The target was a phosphopantetheinyl transferase family protein from Campylobacter.

Target sequence: MPKFALFITTKALHSFNLYKSDKRRLKKYPNLKYQSGFLLSRSLKWQFKLKDKICISHKKDICVIARSKRKIGIDIEELKERNFGAVMDFCFSNDEKNLVKNADDKLLAFYQIYTTKEAFIKLQNLGFSHLQSVNFNAILNRMKTKHITYKNFLITIVYKGK

Starting nanobody, numbered sequentially along the chain: QVQLQESGGGLVQAGGSLRLSCTTSGFTLYYYWMSWFRQAPGEEREFVGEILWVVGVTRYADSVKGRFTISRDNAKNTFYLQMNSLKTEDTAVYYCAREAEPTLGLVTFEYDPWGQGTQVTVSS

Predicted complex (target, then binder):
């Protein structure tokens, strides 16, 4: 039996319905109707009847949704160069920096660690959590993870094994 | 076509050591968890250990912690299971596997591909 289901889309349907909670959110924040992340995610939710027990992430024109009966987190990031040193100084512990430093592919190592931390933060419903408040190795001790590539993007899922 | 090939199995006395290899073709390994499983006759496949390729983090089943070590060689597209302090209960067919690629829509996560398996027999 699968531990979770993964849904991916790059295009919103021409028309789709919203669940009550999404309608309330749109009334509160009307500009969401112009945002691609909202359109993609809510189109995908309607298409596959994903009302609850989900986590959503989007980047550019790609939206991913993970669904599970247990707690689940998902994050998607584009695999691109940036000033990793500054980001790591702000967001990573020394042990996490060393994992990146020692990796053959430092860019991929950075994103695997970063997206795992972000997915876990979402799983915990932490809101404005600092990335330094969670640790990659500690997450791996408690949770199962899966890393998936799609085009030039990395998708990471964090979920409970049992 | 994507393929995994195990090698290095055989007969070994209890307390001995053996090193298994898993060589891959048709895909890159660096995005994936790569895993070892084993299956004794009449039993279900049992997780042994896994490695997240790029980061190099490994995890092991409790029954093999401290005795088994997973490593990899990027240049050879190969990862290894070093088995030390072998016990008769380690006797099994050992398989390497990759976590399956997702498909669009409904996704079932299992392992795919699997190797053919290699027999390890530990005699007392």
């Amino acid at each position: 039996m699968p531990k979770f289901a993964l849904f991916i889309t790059t295009k919103a349907l021409h028309s789709f319905n919203l669940y009550k909670s999404d309608k309330r959110r749109l009334k509160k924040y009307p500009n969401l109707k112009y945002q691609s992340g909202f359109l993609l995610s809510r189109s995908l939710k309607w298409q596959f009847k994903l009302k609850d027990k989900i986590c959503i992430s989007h980047k550019k024109d790609i939206c991913v949704i993970a669904r599970s009966k247990r707690k689940i987190g998902i994050d998607i990031e584009e695999l691109k160069e940036r000033n990793f040193g500054a980001v790591m100084d702000f967001c990573f512990s020394n042990d996490e920096k060393n994992l990146v430093k020692n990796a053959d592919d430092k860019l991929l190592a950075f994103y695997q660690i970063y997206t795992t931390k972000e997915a876990f933060i979402k799983l915990q419903n932490l809101g404005f959590s600092h990335l330094q408040s969670v640790n990659f190795n500690a997450i791996l001790n408690r949770m199962k993870t899966k890393h998936i590539t799609y085009k030039n993007f990395l998708i990471t899922i964090v979920y409970k094994g049992k | 076509q994507v393929q995994l090939q195990e090698s290095g199995g055989g007969l070994v006395q209890a307390g001995g050591s053996l090193r298994l290899s898993c060589t891959t073709s048709g895909f890159t390994l660096y995005y994936y968890w790569m895993s070892w499983f084993r299956q004794a006759p009449g039993e279900e496949r049992e997780f042994v250990g896994e490695i997240l390729w790029v980061v190099g983090v490994t995890r092991y089943a409790d029954s093999v912690k401290g005795r088994f070590t997973i490593s990899r060689d990027n240049a050879k597209n190969t990862f290894y299971l070093q088995m030390n302090s072998l016990k008769t209960e380690d006797t099994a067919v050992y398989y390497c596997a990759r976590e399956a690629e997702p498909t669009l829509g409904l996704v079932t996560f299992e392992y795919d591909p699997w190797g053919q398996g290699t027999q390890v027999t530990v005699s007392s």

All the structures and binding effects described here were predicted by computation, not measured in a laboratory.

## Design 1: Pro102 and Phe109

We began in the binder's third binding loop, CDR3, with methionine in place of Pro102 and leucine in place of Phe109. This variant was predicted to preserve affinity relative to the baseline, meaning the best design so far, here the starting nanobody. Neither molecule could be placed reliably on the target, and the baseline stayed.

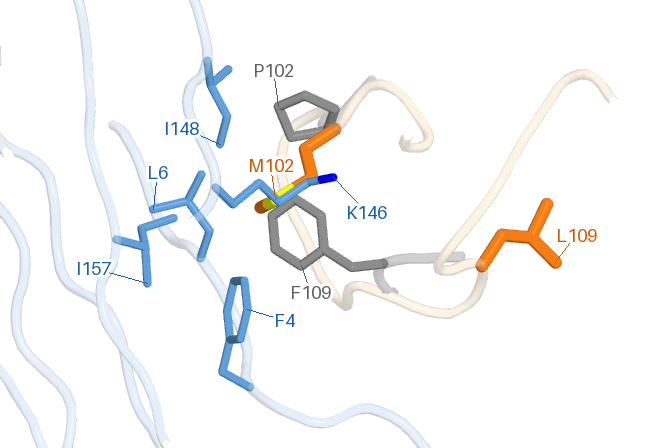
Methionine in place of Pro102 and leucine in place of Phe109, with old side chains gray, new ones orange, and target residues including Phe4, Lys146 and Ile148 blue. Here and below, any dashes link polar atoms that lie close in one sampled model; the text counts only contacts that most of the models share.

## Design 2: Val57 and Thr108

Next came isoleucine in place of Val57, in CDR2, and serine in place of Thr108, in CDR3. Predicted affinity was compromised. Both replacements were chemically modest, and without a dependable structure neither could be singled out.

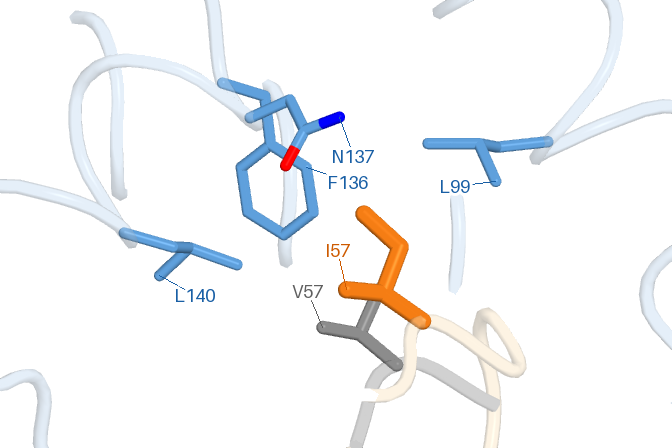
Isoleucine in place of Val57, with target Leu99, Phe136 and Leu140.

## Design 3: Val107

With glycine in place of Val107, the nanobody was modelled to be about as good a binder as the baseline. Removing this CDR3 side chain left the binding geometry unresolved, and valine stayed.

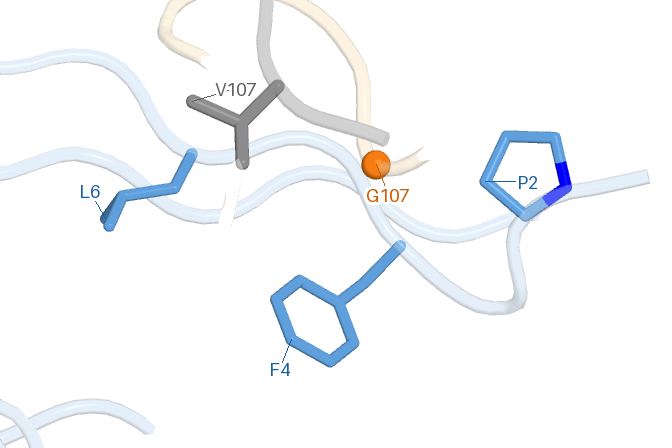
Glycine in place of Val107, with target Pro2, Phe4 and Leu6.

## Design 4: Val55

Leucine in place of Val55, in CDR2, was computed to be affinity-preserving. The side chain grew by a carbon and remained hydrophobic, but its contacts were uncertain before and after. The baseline did not change.

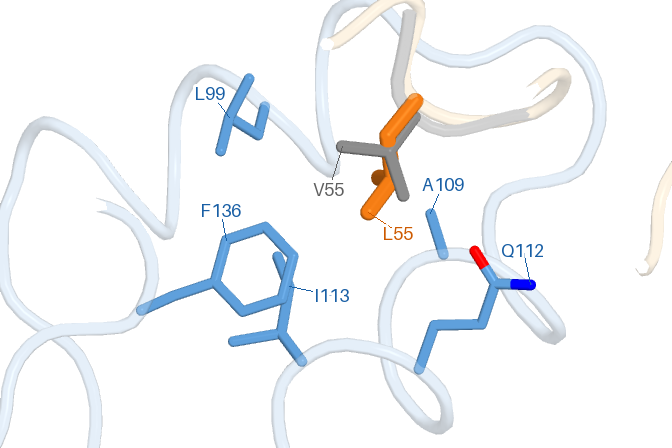
Leucine in place of Val55, with target Leu99, Ala109 and Phe136.

## Design 5: Thr108

For leucine in place of Thr108, predicted affinity fell. A small polar residue in CDR3 had become larger and greasier, though no trustworthy model of the complex showed why that mattered.

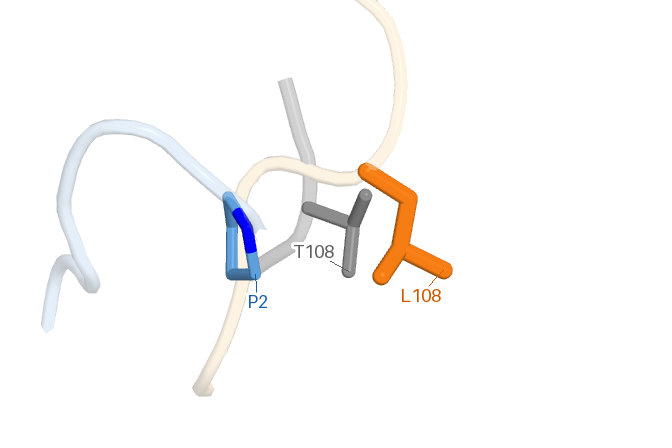
Leucine in place of Thr108, with target Pro2.

## Design 6: Val57

Arginine in place of Val57 gave a worse predicted binder than the baseline. A long, charged side chain may have suited this CDR2 position poorly, but the nanobody's placement was too uncertain to say.

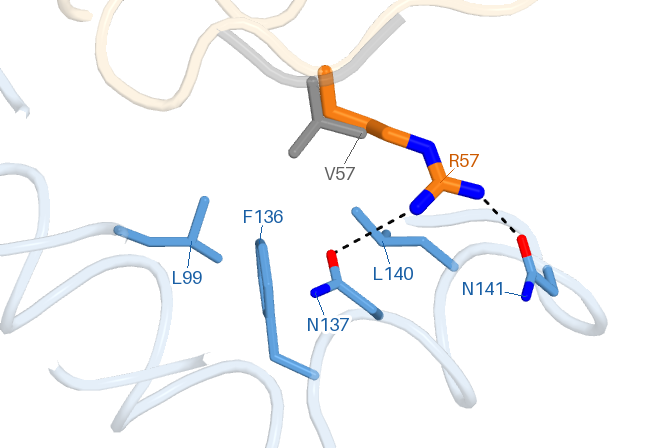
Arginine in place of Val57, with target Phe136, Asn137 and Leu140.

## Design 7: Gly105

Valine in place of Gly105 was classed as affinity-lowering in the predictions. Valine branches close to the backbone and may have restricted the shape of CDR3, an inference with no reliable contacts behind it.

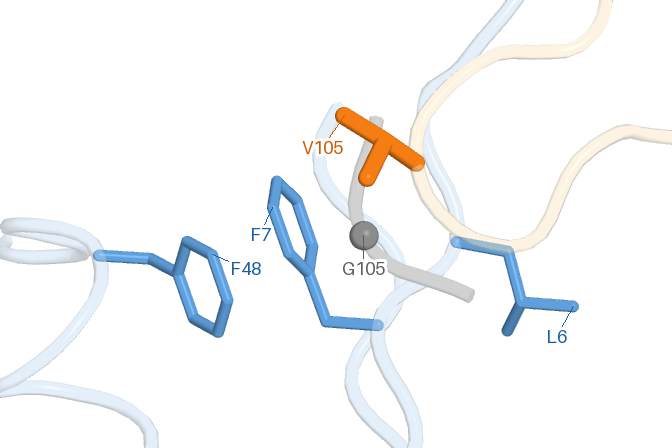
Valine in place of Gly105, with target Leu6, Phe7 and Phe48.

## Design 8: Tyr31

With glycine in place of Tyr31, in CDR1, expected affinity was essentially unaltered. Whereas the tyrosine's partners had been unclear, the glycine backbone formed a hydrogen bond to target Gln112. A better-defined contact brought no advantage, so the starting nanobody remained the baseline.

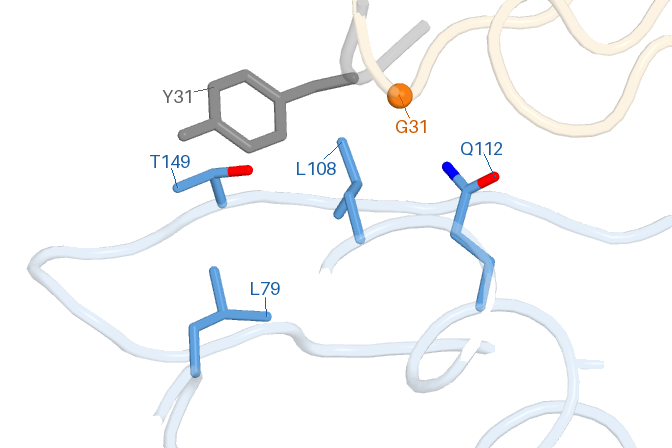
Glycine in place of Tyr31, with target Leu108, Gln112 and Thr149.

## Design 9: Leu52 and Val55

Phenylalanine in place of Leu52, together with leucine in place of Val55, made a poorer binder than the baseline in the modelling. Leucine at 55 had been neutral alone, so suspicion fell on the phenylalanine or on the combined bulk in CDR2. No settled structure could distinguish these possibilities.

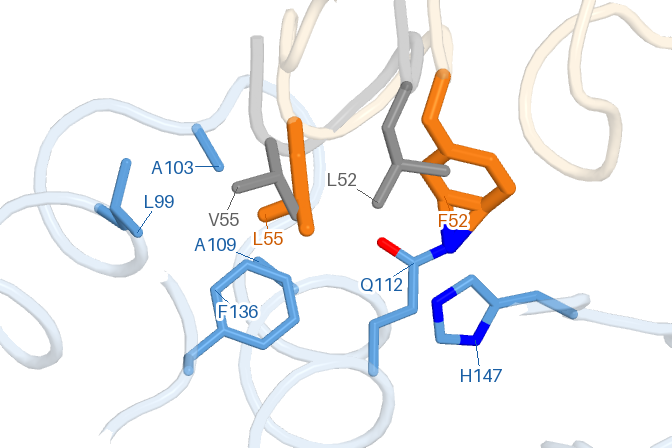
Phenylalanine in place of Leu52 and leucine in place of Val55, with target Ala109, Phe136 and His147.

## Design 10: Thr108

Glutamate in place of Thr108 was predicted to be affinity-preserving and was not kept. The position tolerated a negative charge better than it had leucine, although the binding arrangement remained too uncertain to explain why.

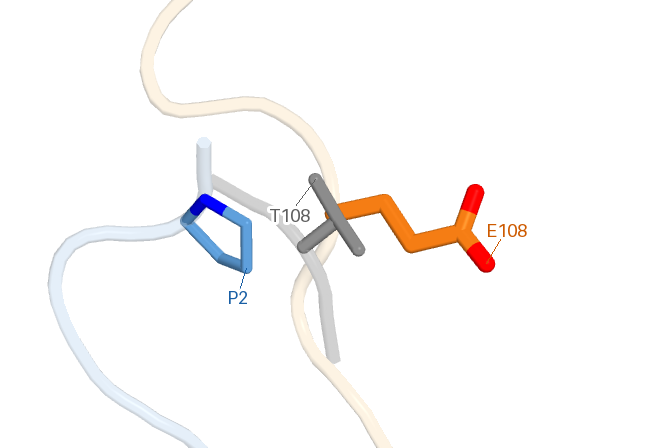
Glutamate in place of Thr108, with target Pro2.

## Design 11: Tyr30 and Pro102

For arginine in place of Tyr30 and valine in place of Pro102, predicted affinity improved, and the previously uncertain interface took shape. In CDR1, Arg30 formed a salt bridge with target Asp105 and lay against target Leu108. In CDR3, Val102 nestled against target Lys146 and Ile148.

Charge pairing, hydrophobic contact or release from proline's rigid backbone could each have helped, so neither replacement could take the credit alone. Both entered the new baseline.

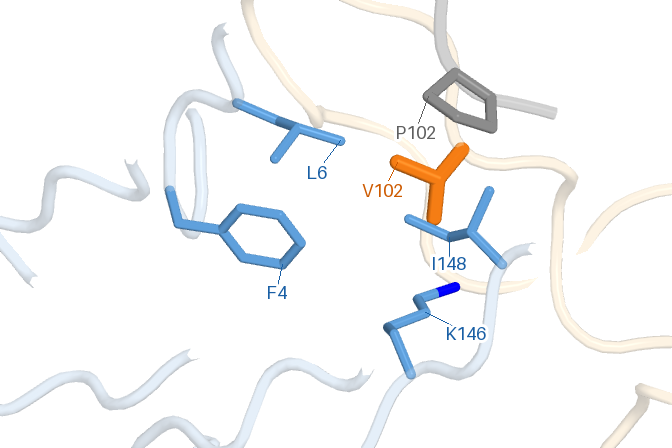
Valine in place of Pro102, with target Phe4, Leu6, Lys146 and Ile148.

## Design 12: Tyr31

Asparagine in place of Tyr31 produced a far better predicted binder than the baseline. The tyrosine had rested against target Leu108 and Thr149. Asparagine instead hydrogen-bonded to target Gln112 and Thr149 and sat against target His147, while binder Val54 lost contact with target Asp105.

A compact amide can both donate and accept hydrogen bonds, which probably suited these polar partners. Merely removing the ring with glycine had not helped, albeit on an earlier baseline. Asn31 was carried forward.

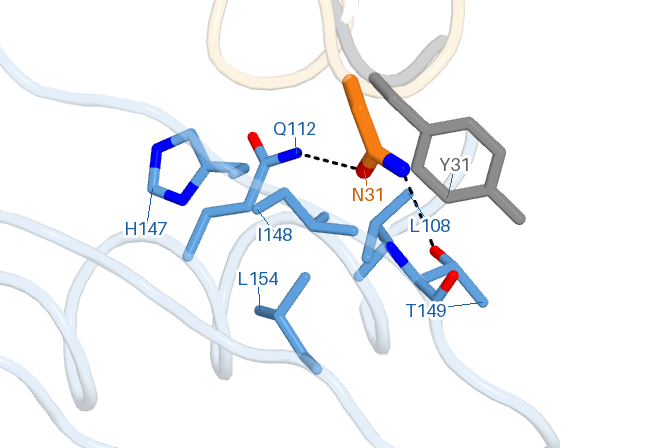
Asparagine in place of Tyr31, with target Gln112, His147 and Thr149.

## Design 13: Leu106

Asparagine in place of Leu106, in CDR3, was computed to be affinity-enhancing and joined the baseline. Leucine had leaned on target Pro2, whereas asparagine only grazed target Phe4, Ala5 and Arg67. Binder Glu110 also lost its packing and salt bridge with target Lys3. These contacts did not explain the gain.

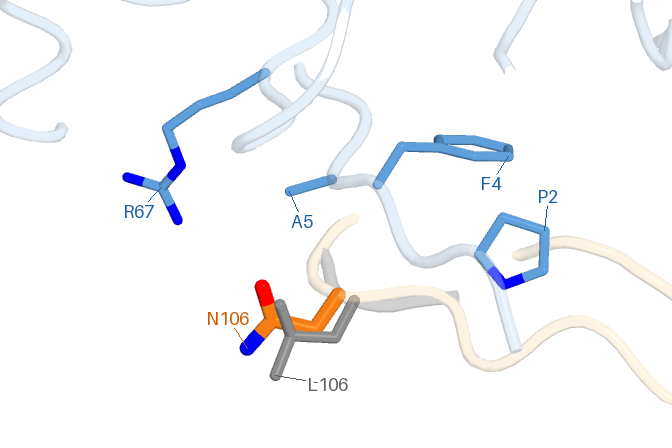
Asparagine in place of Leu106, with target Pro2, Phe4, Ala5 and Arg67.

## Design 14: Arg30 and Val102

With histidine in place of Arg30 and isoleucine in place of Val102, modelled affinity was compromised. Like arginine, histidine met target Leu108 and hydrogen-bonded through its backbone to target Gln112. Isoleucine kept valine's contacts with target Lys146 and Ile148 and reached target Phe4, while binder Val57 picked up target Leu99.

The added contacts offered no reason for the decline, and neither replacement was tested alone. Arg30 and Val102 stayed.

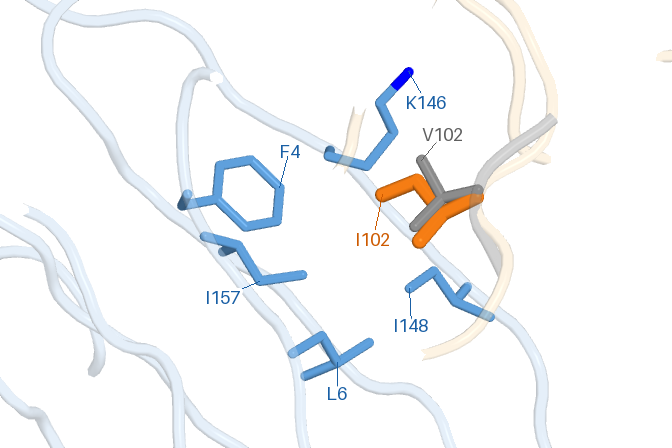
Isoleucine in place of Val102, with target Phe4, Lys146 and Ile148.

## Design 15: Phe109

With aspartate in place of Phe109, the nanobody was expected to bind better than the baseline. Phenylalanine had rested against target Tyr159. Aspartate kept that contact, added a hydrogen bond to it, lay against target Lys3 and Lys144, and formed salt bridges with target Lys144 and Lys146. Around that last lysine, binder Val107 gained packing, Glu99 lost packing and Ala100 lost a backbone hydrogen bond.

A negative charge plausibly suited this lysine-rich patch better than an uncharged ring did. Asp109 was kept.

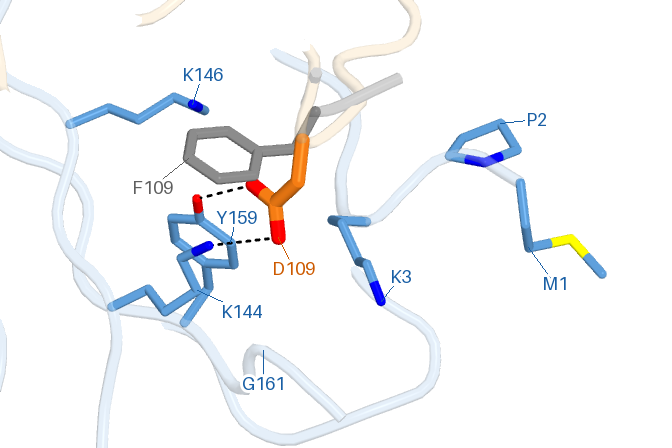
Aspartate in place of Phe109, with target Lys3, Lys144, Lys146 and Tyr159.

## Design 16: Gly105

Tyrosine in place of Gly105 came out as affinity-preserving in the predictions. It retained glycine's backbone-to-backbone hydrogen bond with target Leu6 and added packing against target Phe7 and Phe48. Binder Thr108 also gained a backbone hydrogen bond to target Lys146.

There was apparently room for a ring, suggesting that valine's earlier trouble came from its branching or the different baseline rather than size. With no net benefit, glycine stayed.

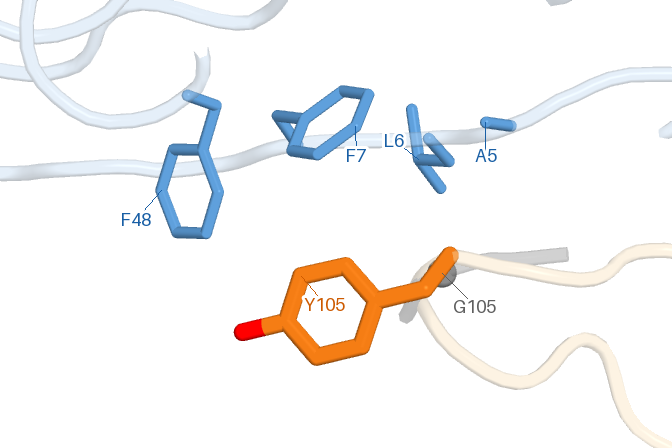
Tyrosine in place of Gly105, with target Leu6, Phe7 and Phe48.

## Design 17: Val102 and Gly105

For proline in place of Val102 and alanine in place of Gly105, predicted affinity dropped. Proline still met target Ile148 but no longer Lys146. Alanine lacked glycine's backbone bond to target Leu6 and merely brushed target Phe4, Ala5 and Leu6.

Elsewhere, binder Trp33 lost its hydrogen bond to the backbone of target Thr145, binder Asn74 its hydrogen bond to target Asp104, and binder Leu104 its contact with target Leu6. Binder Thr108 gained a backbone hydrogen bond to target Lys146. Such scattered changes suggested that the pair had shifted how the nanobody sat, and neither replacement was kept.

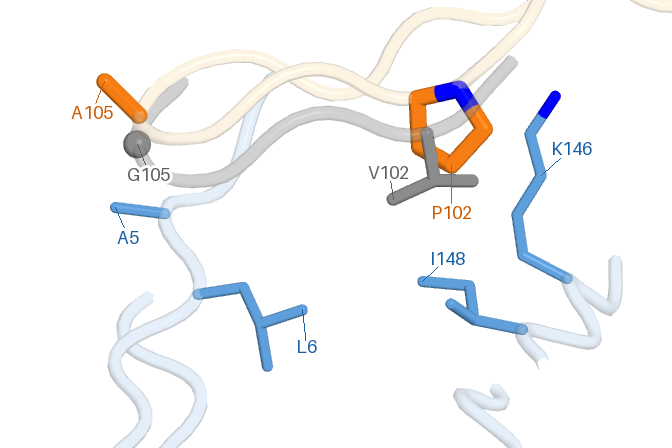
Proline in place of Val102 and alanine in place of Gly105, with target Ala5, Leu6, Lys146 and Ile148.

## What the predictions favored

The best overall was design 15, carrying Arg30, Asn31, Val102, Asn106 and Asp109. It had a confidently modelled interface and was predicted to bind far better than the starting nanobody.

Its sequence: QVQLQESGGGLVQAGGSLRLSCTTSGFTLRNYWMSWFRQAPGEEREFVGEILWVVGVTRYADSVKGRFTISRDNAKNTFYLQMNSLKTEDTAVYYCAREAEVTLGNVTDEYDPWGQGTQVTVSS

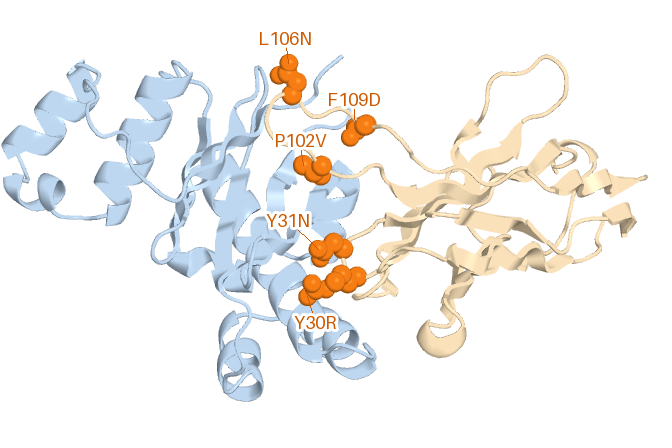
The whole final complex, with the target pale blue, the binder pale orange and side chains that differ from the start as orange spheres.

So what did this target want from a binder? Most clearly, the predictions favored matched polar chemistry: a small amide at binder position 31 for target Gln112 and Thr149, and an acid at 109 for target Lys144 and Lys146. They also favored arginine at 30 with valine at 102, supported only as a pair. Asparagine was preferred to leucine at 106 for unclear reasons, and in the final model it touched target Pro2, as leucine had.

Unchanged residues carried much of the remaining interface. Binder Val54, Val55 and Val57 covered a hydrophobic helical surface that included target Leu108, Ala109, Phe136 and Leu140. Binder Trp33 hydrogen-bonded to target Thr145, and binder Arg59 to target Asn137 and Asn141. In CDR3, Leu104 lay against target Leu6 and Ile8, while Gly105 and Val107 paired backbone to backbone with the target's N-terminal stretch.

The predictions argued against arginine at binder position 57, valine at 105 and leucine at 108. They also disfavored several pairs: Ile57 with Ser108, Phe52 with Leu55, His30 with Ile102, and Pro102 with Ala105. Extra hydrophobic bulk went unrewarded. What they favored was compact hydrophobic side chains in CDR2, a CDR3 backbone able to pair with the target, and polar or charged groups where the target offered partners for them.